A nanobody against the ATP synthase epsilon chain of Aquifex aeolicus

The starting design is a nanobody that lays its CDR3 loop, with some help from CDR1, across a helical face of the ATP synthase epsilon chain from Aquifex aeolicus.

Target: MIQVEIVSPQGMVYSGEVESVNVPTVEGEVGILENHMYLMTLLKPGLVYFNGDDKNGIAVTYGVLDVTPQKVLILAEEAYEVGKLPPASKLKEEFEEAVKKMATAQTMEELKEWEKEAEKARTLLELVEKYR

Starting nanobody: EVQLVESGGGLVQPGGSLRLSCAASGFIFFIYTHGWFRQAPGQEREFVALINSSEGRTDYSDSARGRFTISRDNAKNTVYLQMNSLKPEDTGVYFCAATFLRFSEDEEFYFYWGQGTQVTVSS

Predicted structure:
Amino acid sequence: MIQVEIVSPQGMVYSGEVESVNVPTVEGEVGILENHMYLMTLLKPGLVYFNGDDKNGIAVTYGVLDVTPQKVLILAEEAYEVGKLPPASKLKEEFEEAVKKMATAQTMEELKEWEKEAEKARTLLELVEKYR
Amino acid sequence: EVQLVESGGGLVQPGGSLRLSCAASGFIFFIYTHGWFRQAPGQEREFVALINSSEGRTDYSDSARGRFTISRDNAKNTVYLQMNSLKPEDTGVYFCAATFLRFSEDEEFYFYWGQGTQVTVSS
């Protein structure tokens, strides 16, 4: 069994022992099993799911995956149980605003920031569709 | 303001062909998924085809697969539906729609819609 914690600025979202956990990362989806090595990498928006059950789980946005022998720690800027995802209307508004800001961005840094916001909103909305 | 404008509908004999066009404006065209939906008189609107902008991936309803081809021209901000081997049951109003989901056949998750173009297949 593997100890997994998912934390956001609002507190602990998940804490439990599981046989496996899959995490969306910048290197792709990472599967973590018992006897894993040290790993630290960045999250991408997506679903964290347990024991191969991708019909349930915790939606995360950007953040850090930190794997140690003691536990798997997921630090997310935002995290949601799939039953508590933001409303589709809010996510639509966030996406549209991000795309508008991309069109008027004056620096590469501004463009990348708004691209990340658009991708976040899109991915969360795709999860809303999946779990409706 | 996002706008989708369909054209290319008309009257055609069974076995004939039509090419529908959907001109898009008011957004960054290639970051969206575009779909075609159709509605026959007295029936619910149904999915026909989609093209995913970021992957170039297409998908079709069972009734369209093998006869219809969706494509895009990013330079013209236009999506096309080539319809071949048309049948009377293809008669209806064809709507162009767009979503920012990478994939969806569910009209509920399409947020931008054209006014529709009539396709009539009759002998």

All structures and outcomes here are computed, and none has been confirmed by experiment. Residues are numbered sequentially along each chain, without an antibody numbering scheme.

The nanobody's Ile28 and Ile31 rest against target Val99, while its Phe100, Leu101, Phe109 and Phe111 gather around target Leu125. Binder Arg102 forms salt bridges with target Glu119 and Glu126, and binder Asp106 forms one with target Arg132. Binder Ser104 and Tyr112 hydrogen-bond to target Glu129 and Glu96, respectively. Every mutation is made in the nanobody and judged against the baseline, the best design so far.

What happens if Phe100Met trades an aromatic ring in CDR3 for a flexible chain?

Prediction: The modelled interaction gets stronger, and this design becomes the baseline. Methionine keeps the ring's contacts with target Lys92, Phe95 and Leu125, and a backbone hydrogen bond replaces the packing against target Arg122. Its flexibility may help the loop settle among its present neighbours.

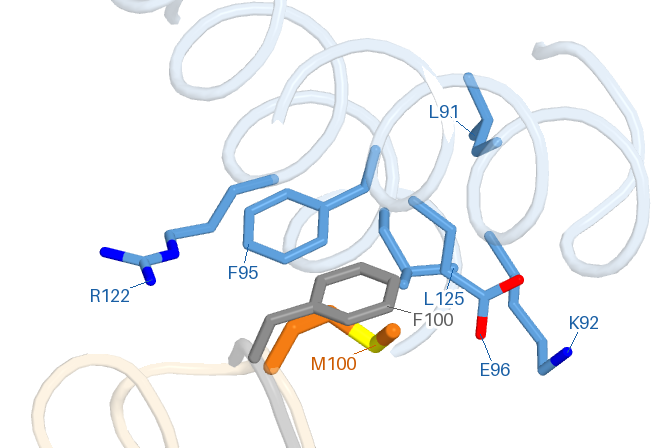
Phe100Met near target Lys92, Phe95, Arg122 and Leu125, with the old side chain gray, the new one orange and target residues blue. These views use one predicted model apiece and draw its polar contacts as dashes; the text counts only contacts that most of the models share.

How does the baseline take Met100Tyr/Asp106Ser?

Prediction: It suffers a large predicted loss, and the nanobody can no longer be placed reliably. Serine cannot reproduce the aspartate's salt bridge with target Arg132, and tyrosine may crowd the space methionine fills beside target Phe95. This trial alone cannot divide the blame.

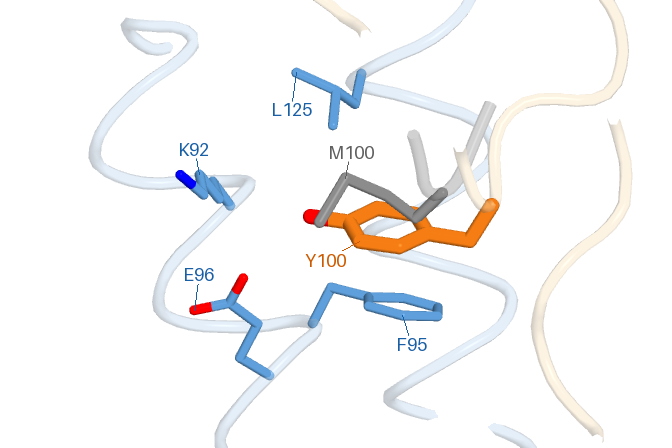
Met100Tyr with target Lys92, Phe95, Glu96 and Leu125.

What about Leu101Arg/Asp106Tyr, both in CDR3?

Prediction: The pair is predicted to bind far worse. Leu101 lies against target Leu125, Glu126 and Glu129, and Asp106 pairs with target Arg132. The new arrangement is uncertain, but giving up both nonpolar packing and a salt bridge plausibly outweighs any attraction between arginine and the glutamates.

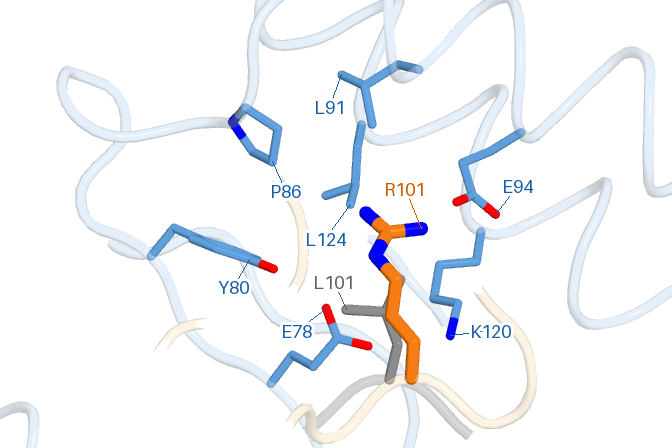
Leu101Arg, with the old binder overlaid on the new pose, near target Tyr80, Leu91, Glu94 and Leu124.

Where does Arg102Lys/Ser104Arg/Phe111Gln lead?

Prediction: The nanobody is much less likely to bind, by the model, and finds no dependable position. Lysine keeps the charge facing target Glu119 and Glu126 but lacks arginine's broad hydrogen-bonding group. The serine bonded to target Glu129 and the ring against target Lys92 and Leu125 also go, so any of the three could matter.

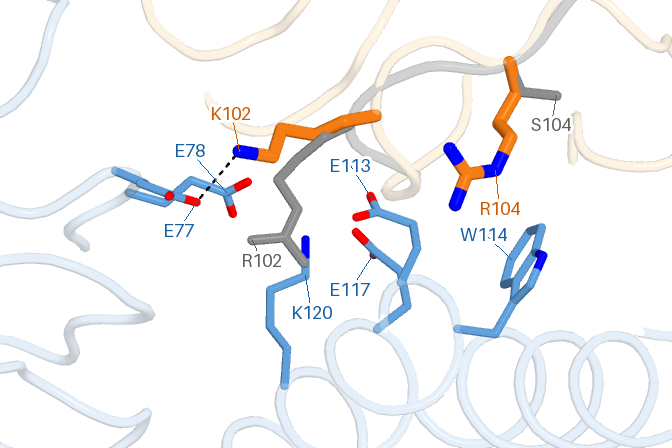
Arg102Lys and Ser104Arg, with the old binder overlaid on the new pose, near target Glu77, Glu78, Trp114 and Glu117.

What does the extra methyl group of Ser104Thr do?

Prediction: The predicted effect is about neutral, so the baseline keeps serine. Either hydroxyl can bond to target Glu129. Elsewhere, binder Phe29 gains contact with target Val99 and Ala103, while binder Arg102 loses a hydrogen bond to target Thr123.

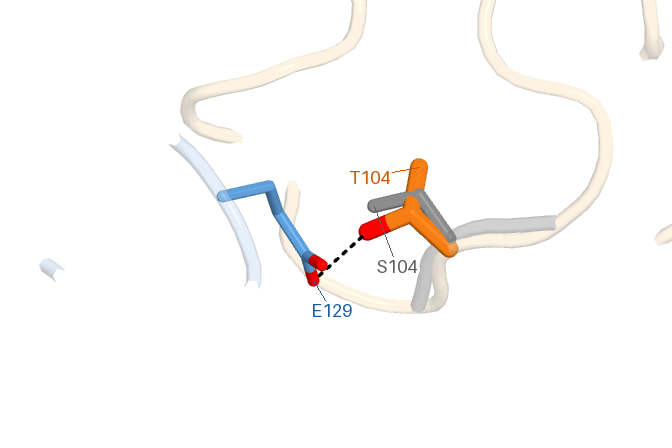
Ser104Thr beside target Glu129.

Suppose CDR1 and CDR3 change together, with Ile31Tyr/Arg102Glu/Phe109Ala. What follows?

Prediction: The modelled interaction gets much weaker, leaving no trustworthy structure. Glutamate at 102 would face target Glu119 and Glu126 with their own charge. Alanine cannot span target Leu125, Val128, Glu129 and Arg132 as Phe109 does, and tyrosine may fit target Phe95 and Val99 less well than isoleucine.

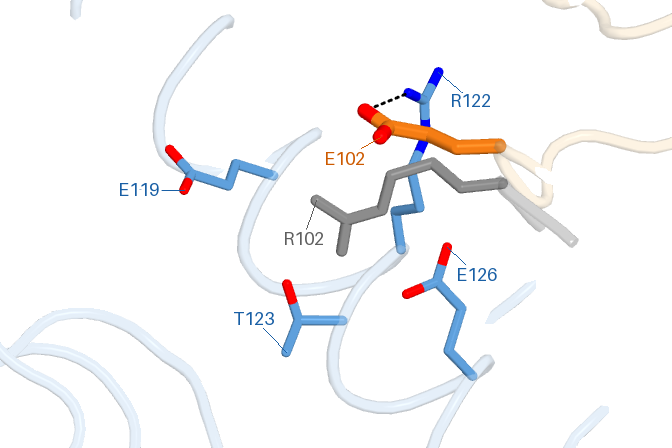
Arg102Glu with target Glu119, Arg122, Thr123 and Glu126.

And Met100Tyr by itself?

Prediction: The predicted effect is strongly negative, even with Asp106 intact. The placement is too doubtful to read new contacts from. With this baseline's other side chains in place, there may be too little room for tyrosine where methionine meets target Lys92, Phe95 and Leu125.

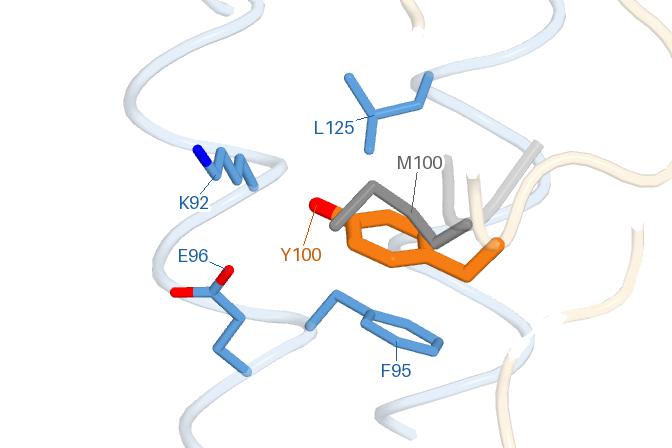
The single mutation Met100Tyr among target Lys92, Phe95, Glu96 and Leu125.

How does Met100Leu/Asp106Glu/Phe109Tyr fare, with each residue swapped for a chemical relative?

Prediction: It brings a large predicted loss and an unresolved binding position. Leucine adds a branch at the site facing target Phe95, glutamate lengthens the partner of target Arg132, and tyrosine adds a hydroxyl to the ring by target Val128. Shape seems to matter, though no single mutation is isolated.

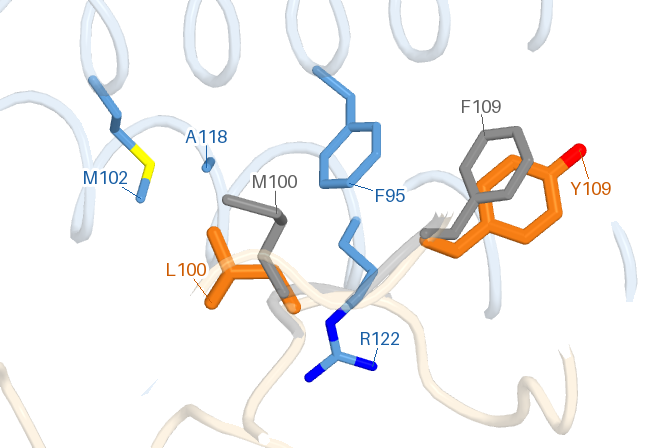
Met100Leu and Phe109Tyr, with the old binder overlaid on the new pose, near target Phe95, Met102, Ala118 and Arg122.

What should we expect from Ile31Glu/Phe109Asn?

Prediction: This variant is predicted to bind far worse. In the baseline, Ile31 covers target Phe95 and Val99, and Phe109 covers target Leu125 and Val128. Polar replacements probably suit these hydrophobic patches poorly, although no reliable complex emerges to show it.

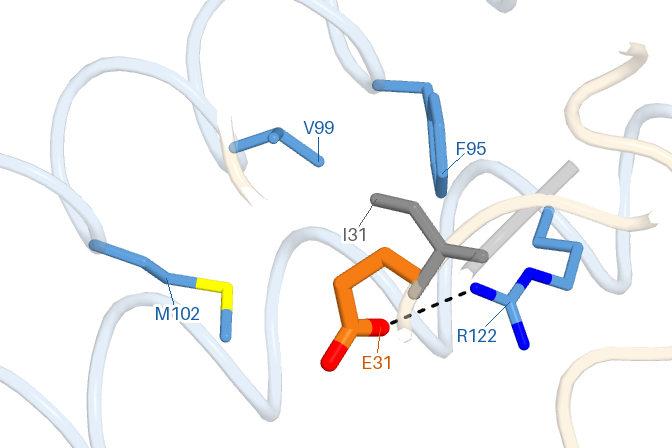
Ile31Glu with target Phe95, Val99, Met102 and Arg122.

What comes of Arg102Gln alone?

Prediction: Binding becomes far less likely, by the model, and the nanobody's position is unclear. Glutamine can make hydrogen bonds but cannot replace the salt bridges to target Glu119 and Glu126. That suggests arginine earns its place despite the like charge of target Arg122 nearby.

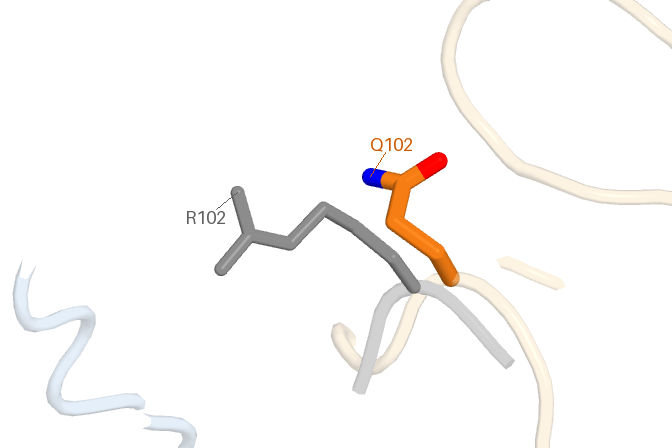
Arg102Gln, with the old binder overlaid on the new pose and no target residue near enough to draw.

How does the nanobody respond to Phe103Tyr?

Prediction: The modelled interaction holds about level, and the mutation is not kept. Either ring only grazes target Glu129, so the hydroxyl seems to have little to do. Binder Ile31 loses its contacts with target Phe95, Val99 and Arg122 at no evident cost.

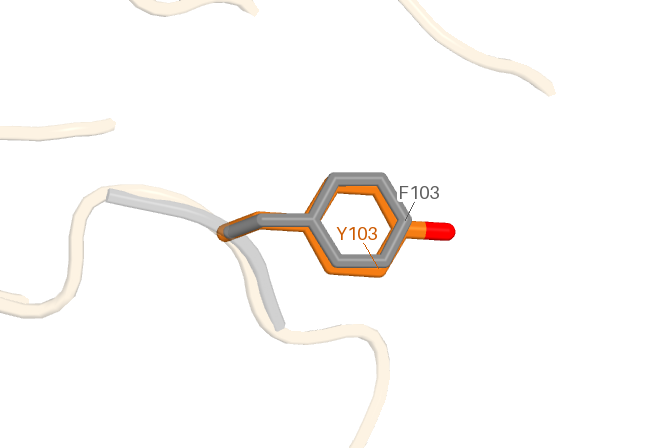
Phe103Tyr, with no target residue within drawing range.

What if Ile28Thr/Ser104Thr puts a threonine in each contacting loop?

Prediction: It is predicted to bind about as well, and the baseline stands. Thr28 sits against target Val99, which isoleucine only brushes in the baseline, and Thr104 preserves the bond to target Glu129. Binder Asp106 escapes that glutamate's like charge, but binder Phe109 loses target Leu125, so small effects may cancel.

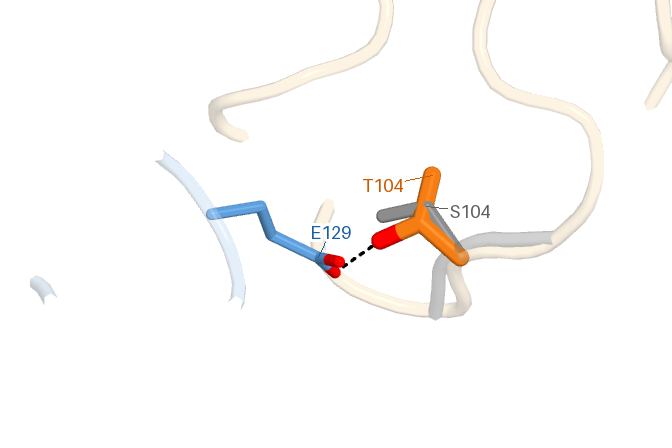
Ser104Thr and the neighbouring target Glu129.

What is your guess for Tyr32Asp/Met100Tyr/Phe103Ser?

Prediction: The predicted effect is positive, and all three enter the baseline. Tyr100 lies against target Phe95, Glu96 and Leu125, giving up methionine's contacts with target Lys92 and Arg122. Position 32 leaves target Phe95 and only skims target Arg122, while position 103 stays marginal. CDR1 also shifts its grip: Ile31 lets go, Phe27 meets target Val99 and Ala103, and Phe30 meets target Phe95.

Since Met100Tyr alone is a large predicted loss, its company must matter. Removing Tyr32 may make room beside target Phe95, but a role for Ser103 cannot be excluded.

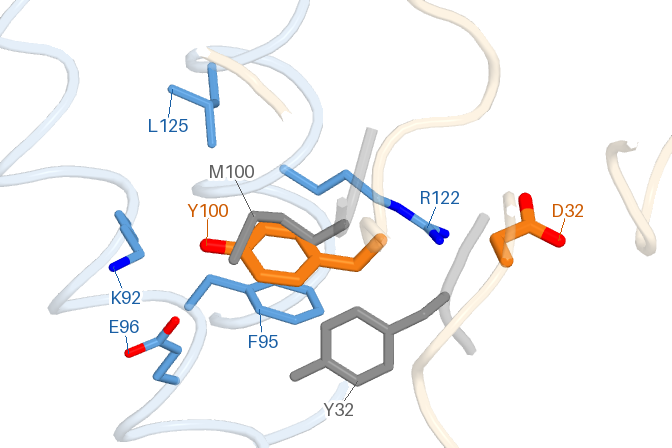
Met100Tyr and Tyr32Asp with target Phe95, Glu96, Arg122 and Leu125.

From here, what does Phe27Glu/Phe111Trp bring?

Prediction: The result is a large predicted loss. Glu27 abandons the ring's contacts with target Val99 and Ala103. Trp111 keeps target Lys92 and Leu125, adding target Phe95 and a hydrogen bond to that lysine's backbone, yet binder Tyr100 loses target Glu96 and Leu125. Lost hydrophobic cover, crowding by tryptophan or both may outweigh a new salt bridge from binder Asp32 to target Arg122.

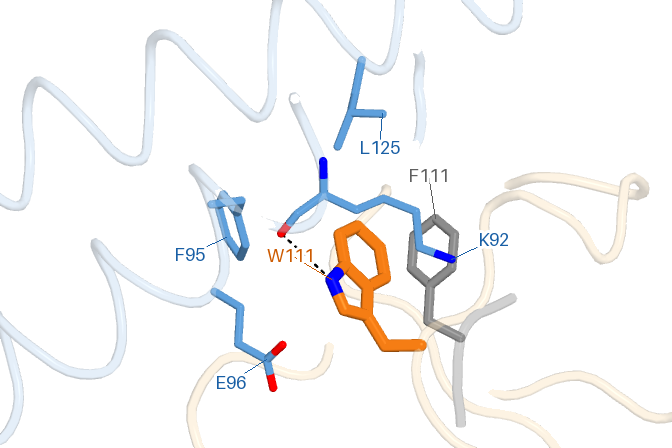
Phe111Trp with target Lys92, Phe95, Glu96 and Leu125.

How about His34Met/Ser54Arg/Ser104Thr, one mutation per CDR?

Prediction: Predicted binding is essentially unchanged, and none is carried forward. Position 34 has no lasting target contact either way, while Arg54 comes near the like charge of target Arg122. Thr104 and binder Leu101 add packing against target Glu129, binder Asp32 pairs with target Arg122, and binder Tyr100 hydrogen-bonds to target Glu96. The repulsion may offset these additions.

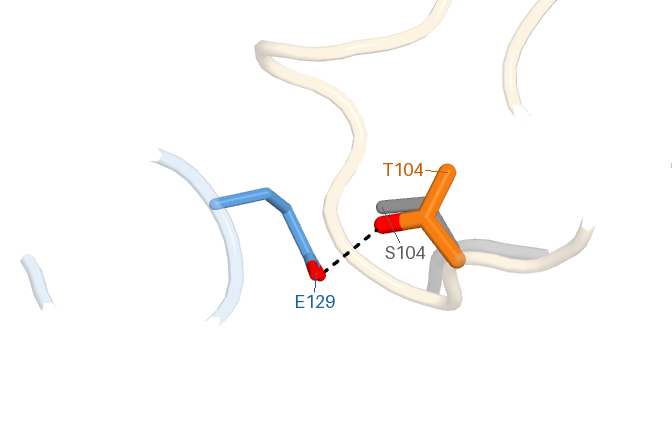
Ser104Thr shown with target Glu129.

What does reversing a CDR3 charge with Glu105Arg do?

Prediction: There is no clear predicted gain or loss, so the baseline stays. Both side chains make only glancing contact with target Glu129, perhaps too little for their charge to count.

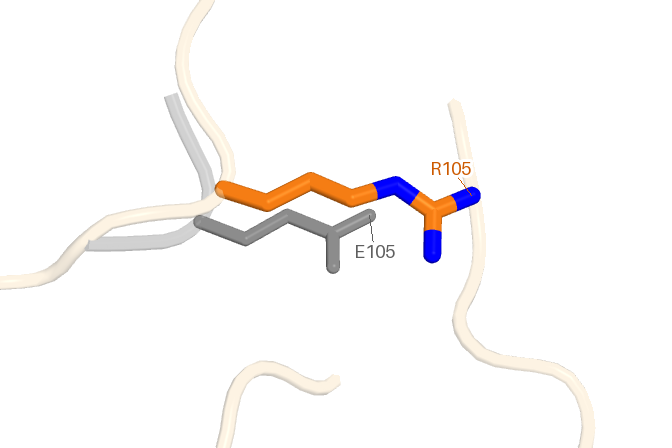
Glu105Arg, with no target residue close enough to appear.

And the combination Ser104Thr/Glu105Arg?

Prediction: It is predicted to bind better and becomes the baseline. Thr104 keeps the hydrogen bond to target Glu129 and also nestles against it, as does binder Leu101, while binder Tyr100 gains a hydrogen bond to target Glu96. Arg105 has no stable target contact. Neither mutation helps when tried alone, and the same new contacts arise with His34Met/Ser54Arg/Ser104Thr, so contacts do not fully explain this result.

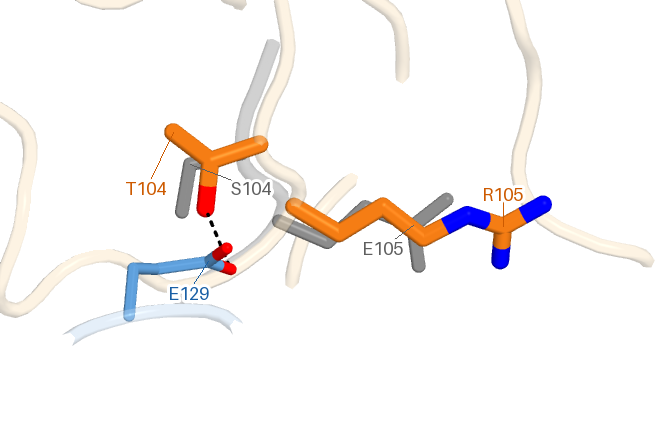
Ser104Thr and Glu105Arg with target Glu129.

What happens with Tyr100Trp/Arg102Tyr/Phe109Asn?

Prediction: The modelled interaction gets far weaker, with no credible placement. The mutations remove the tyrosine bonded to target Glu96, the charge paired with target Glu119 and Glu126, and the ring over target Leu125 and Val128. Each could contribute.

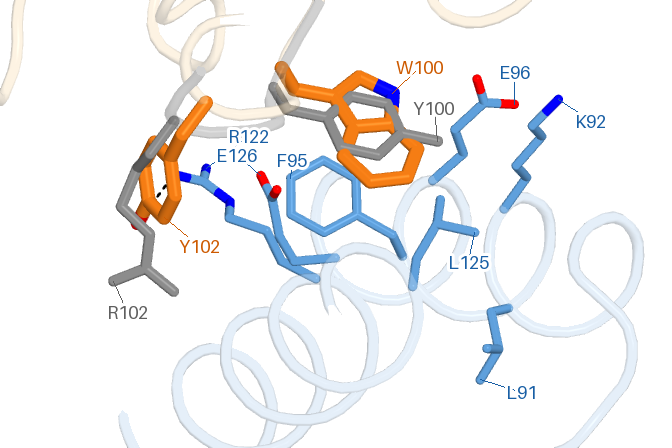
Tyr100Trp and Arg102Tyr with target Phe95, Glu96, Arg122, Leu125 and Glu126.

What about Tyr100Ser, which keeps a hydroxyl on a smaller side chain?

Prediction: The predicted effect is strongly negative, and tyrosine stays. Serine still touches target Phe95 and gains a backbone hydrogen bond to target Arg122, but loses target Glu96 and Leu125. Binder Tyr112 also loses its bond to that glutamate. Serine is probably too short to fill the site, and new contacts elsewhere do not compensate.

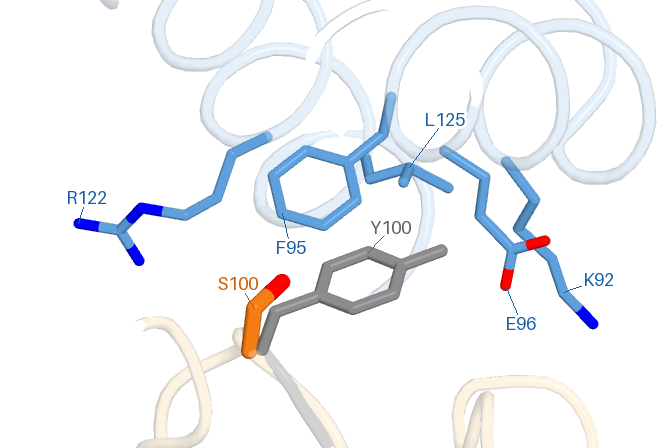
Tyr100Ser with target Lys92, Phe95, Glu96, Arg122 and Leu125.

The best design of the series carries Tyr32Asp/Phe100Tyr/Phe103Ser/Ser104Thr/Glu105Arg. It is predicted to bind far better than the start, with a confidently modelled interface.

Final nanobody: EVQLVESGGGLVQPGGSLRLSCAASGFIFFIDTHGWFRQAPGQEREFVALINSSEGRTDYSDSARGRFTISRDNAKNTVYLQMNSLKPEDTGVYFCAATYLRSTRDEEFYFYWGQGTQVTVSS

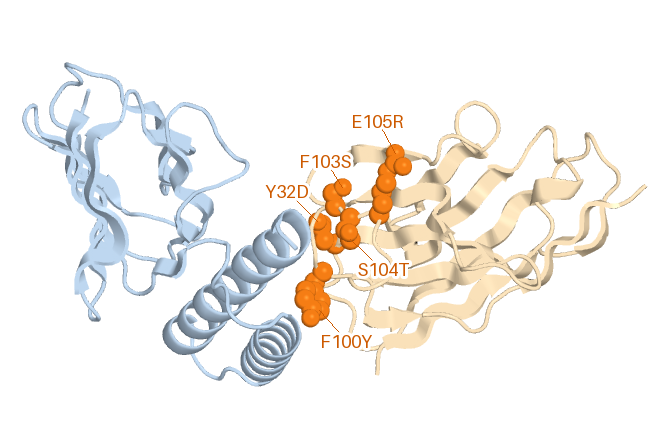
The final complex, with the target pale blue, the binder pale orange and side chains that differ from the start as orange spheres.

So what does this target want from a binder? The predictions favor hydrophobic cover for its helices: binder Phe27, Phe29 and Phe30 over the patch formed by target Phe95, Val99 and Ala103, and binder Leu101, Phe109 and Phe111 around target Leu125. Binder position 100 links the two patches and needs a substantial side chain suited to its neighbours: methionine with Tyr32 and Phe103, or, better, tyrosine with Asp32 and Ser103.

Around that core, they favor binder Arg102 for target Glu119 and Glu126, binder Asp106 for target Arg132, and binder Tyr100 and Tyr112 for target Glu96. A small hydroxyl side chain at binder position 104 suits target Glu129, best as threonine together with Arg105. They argue against removing the positive charge at 102 or shrinking 100 to serine and, less directly because those mutations come in groups, against making 27, 101, 109 or 111 polar.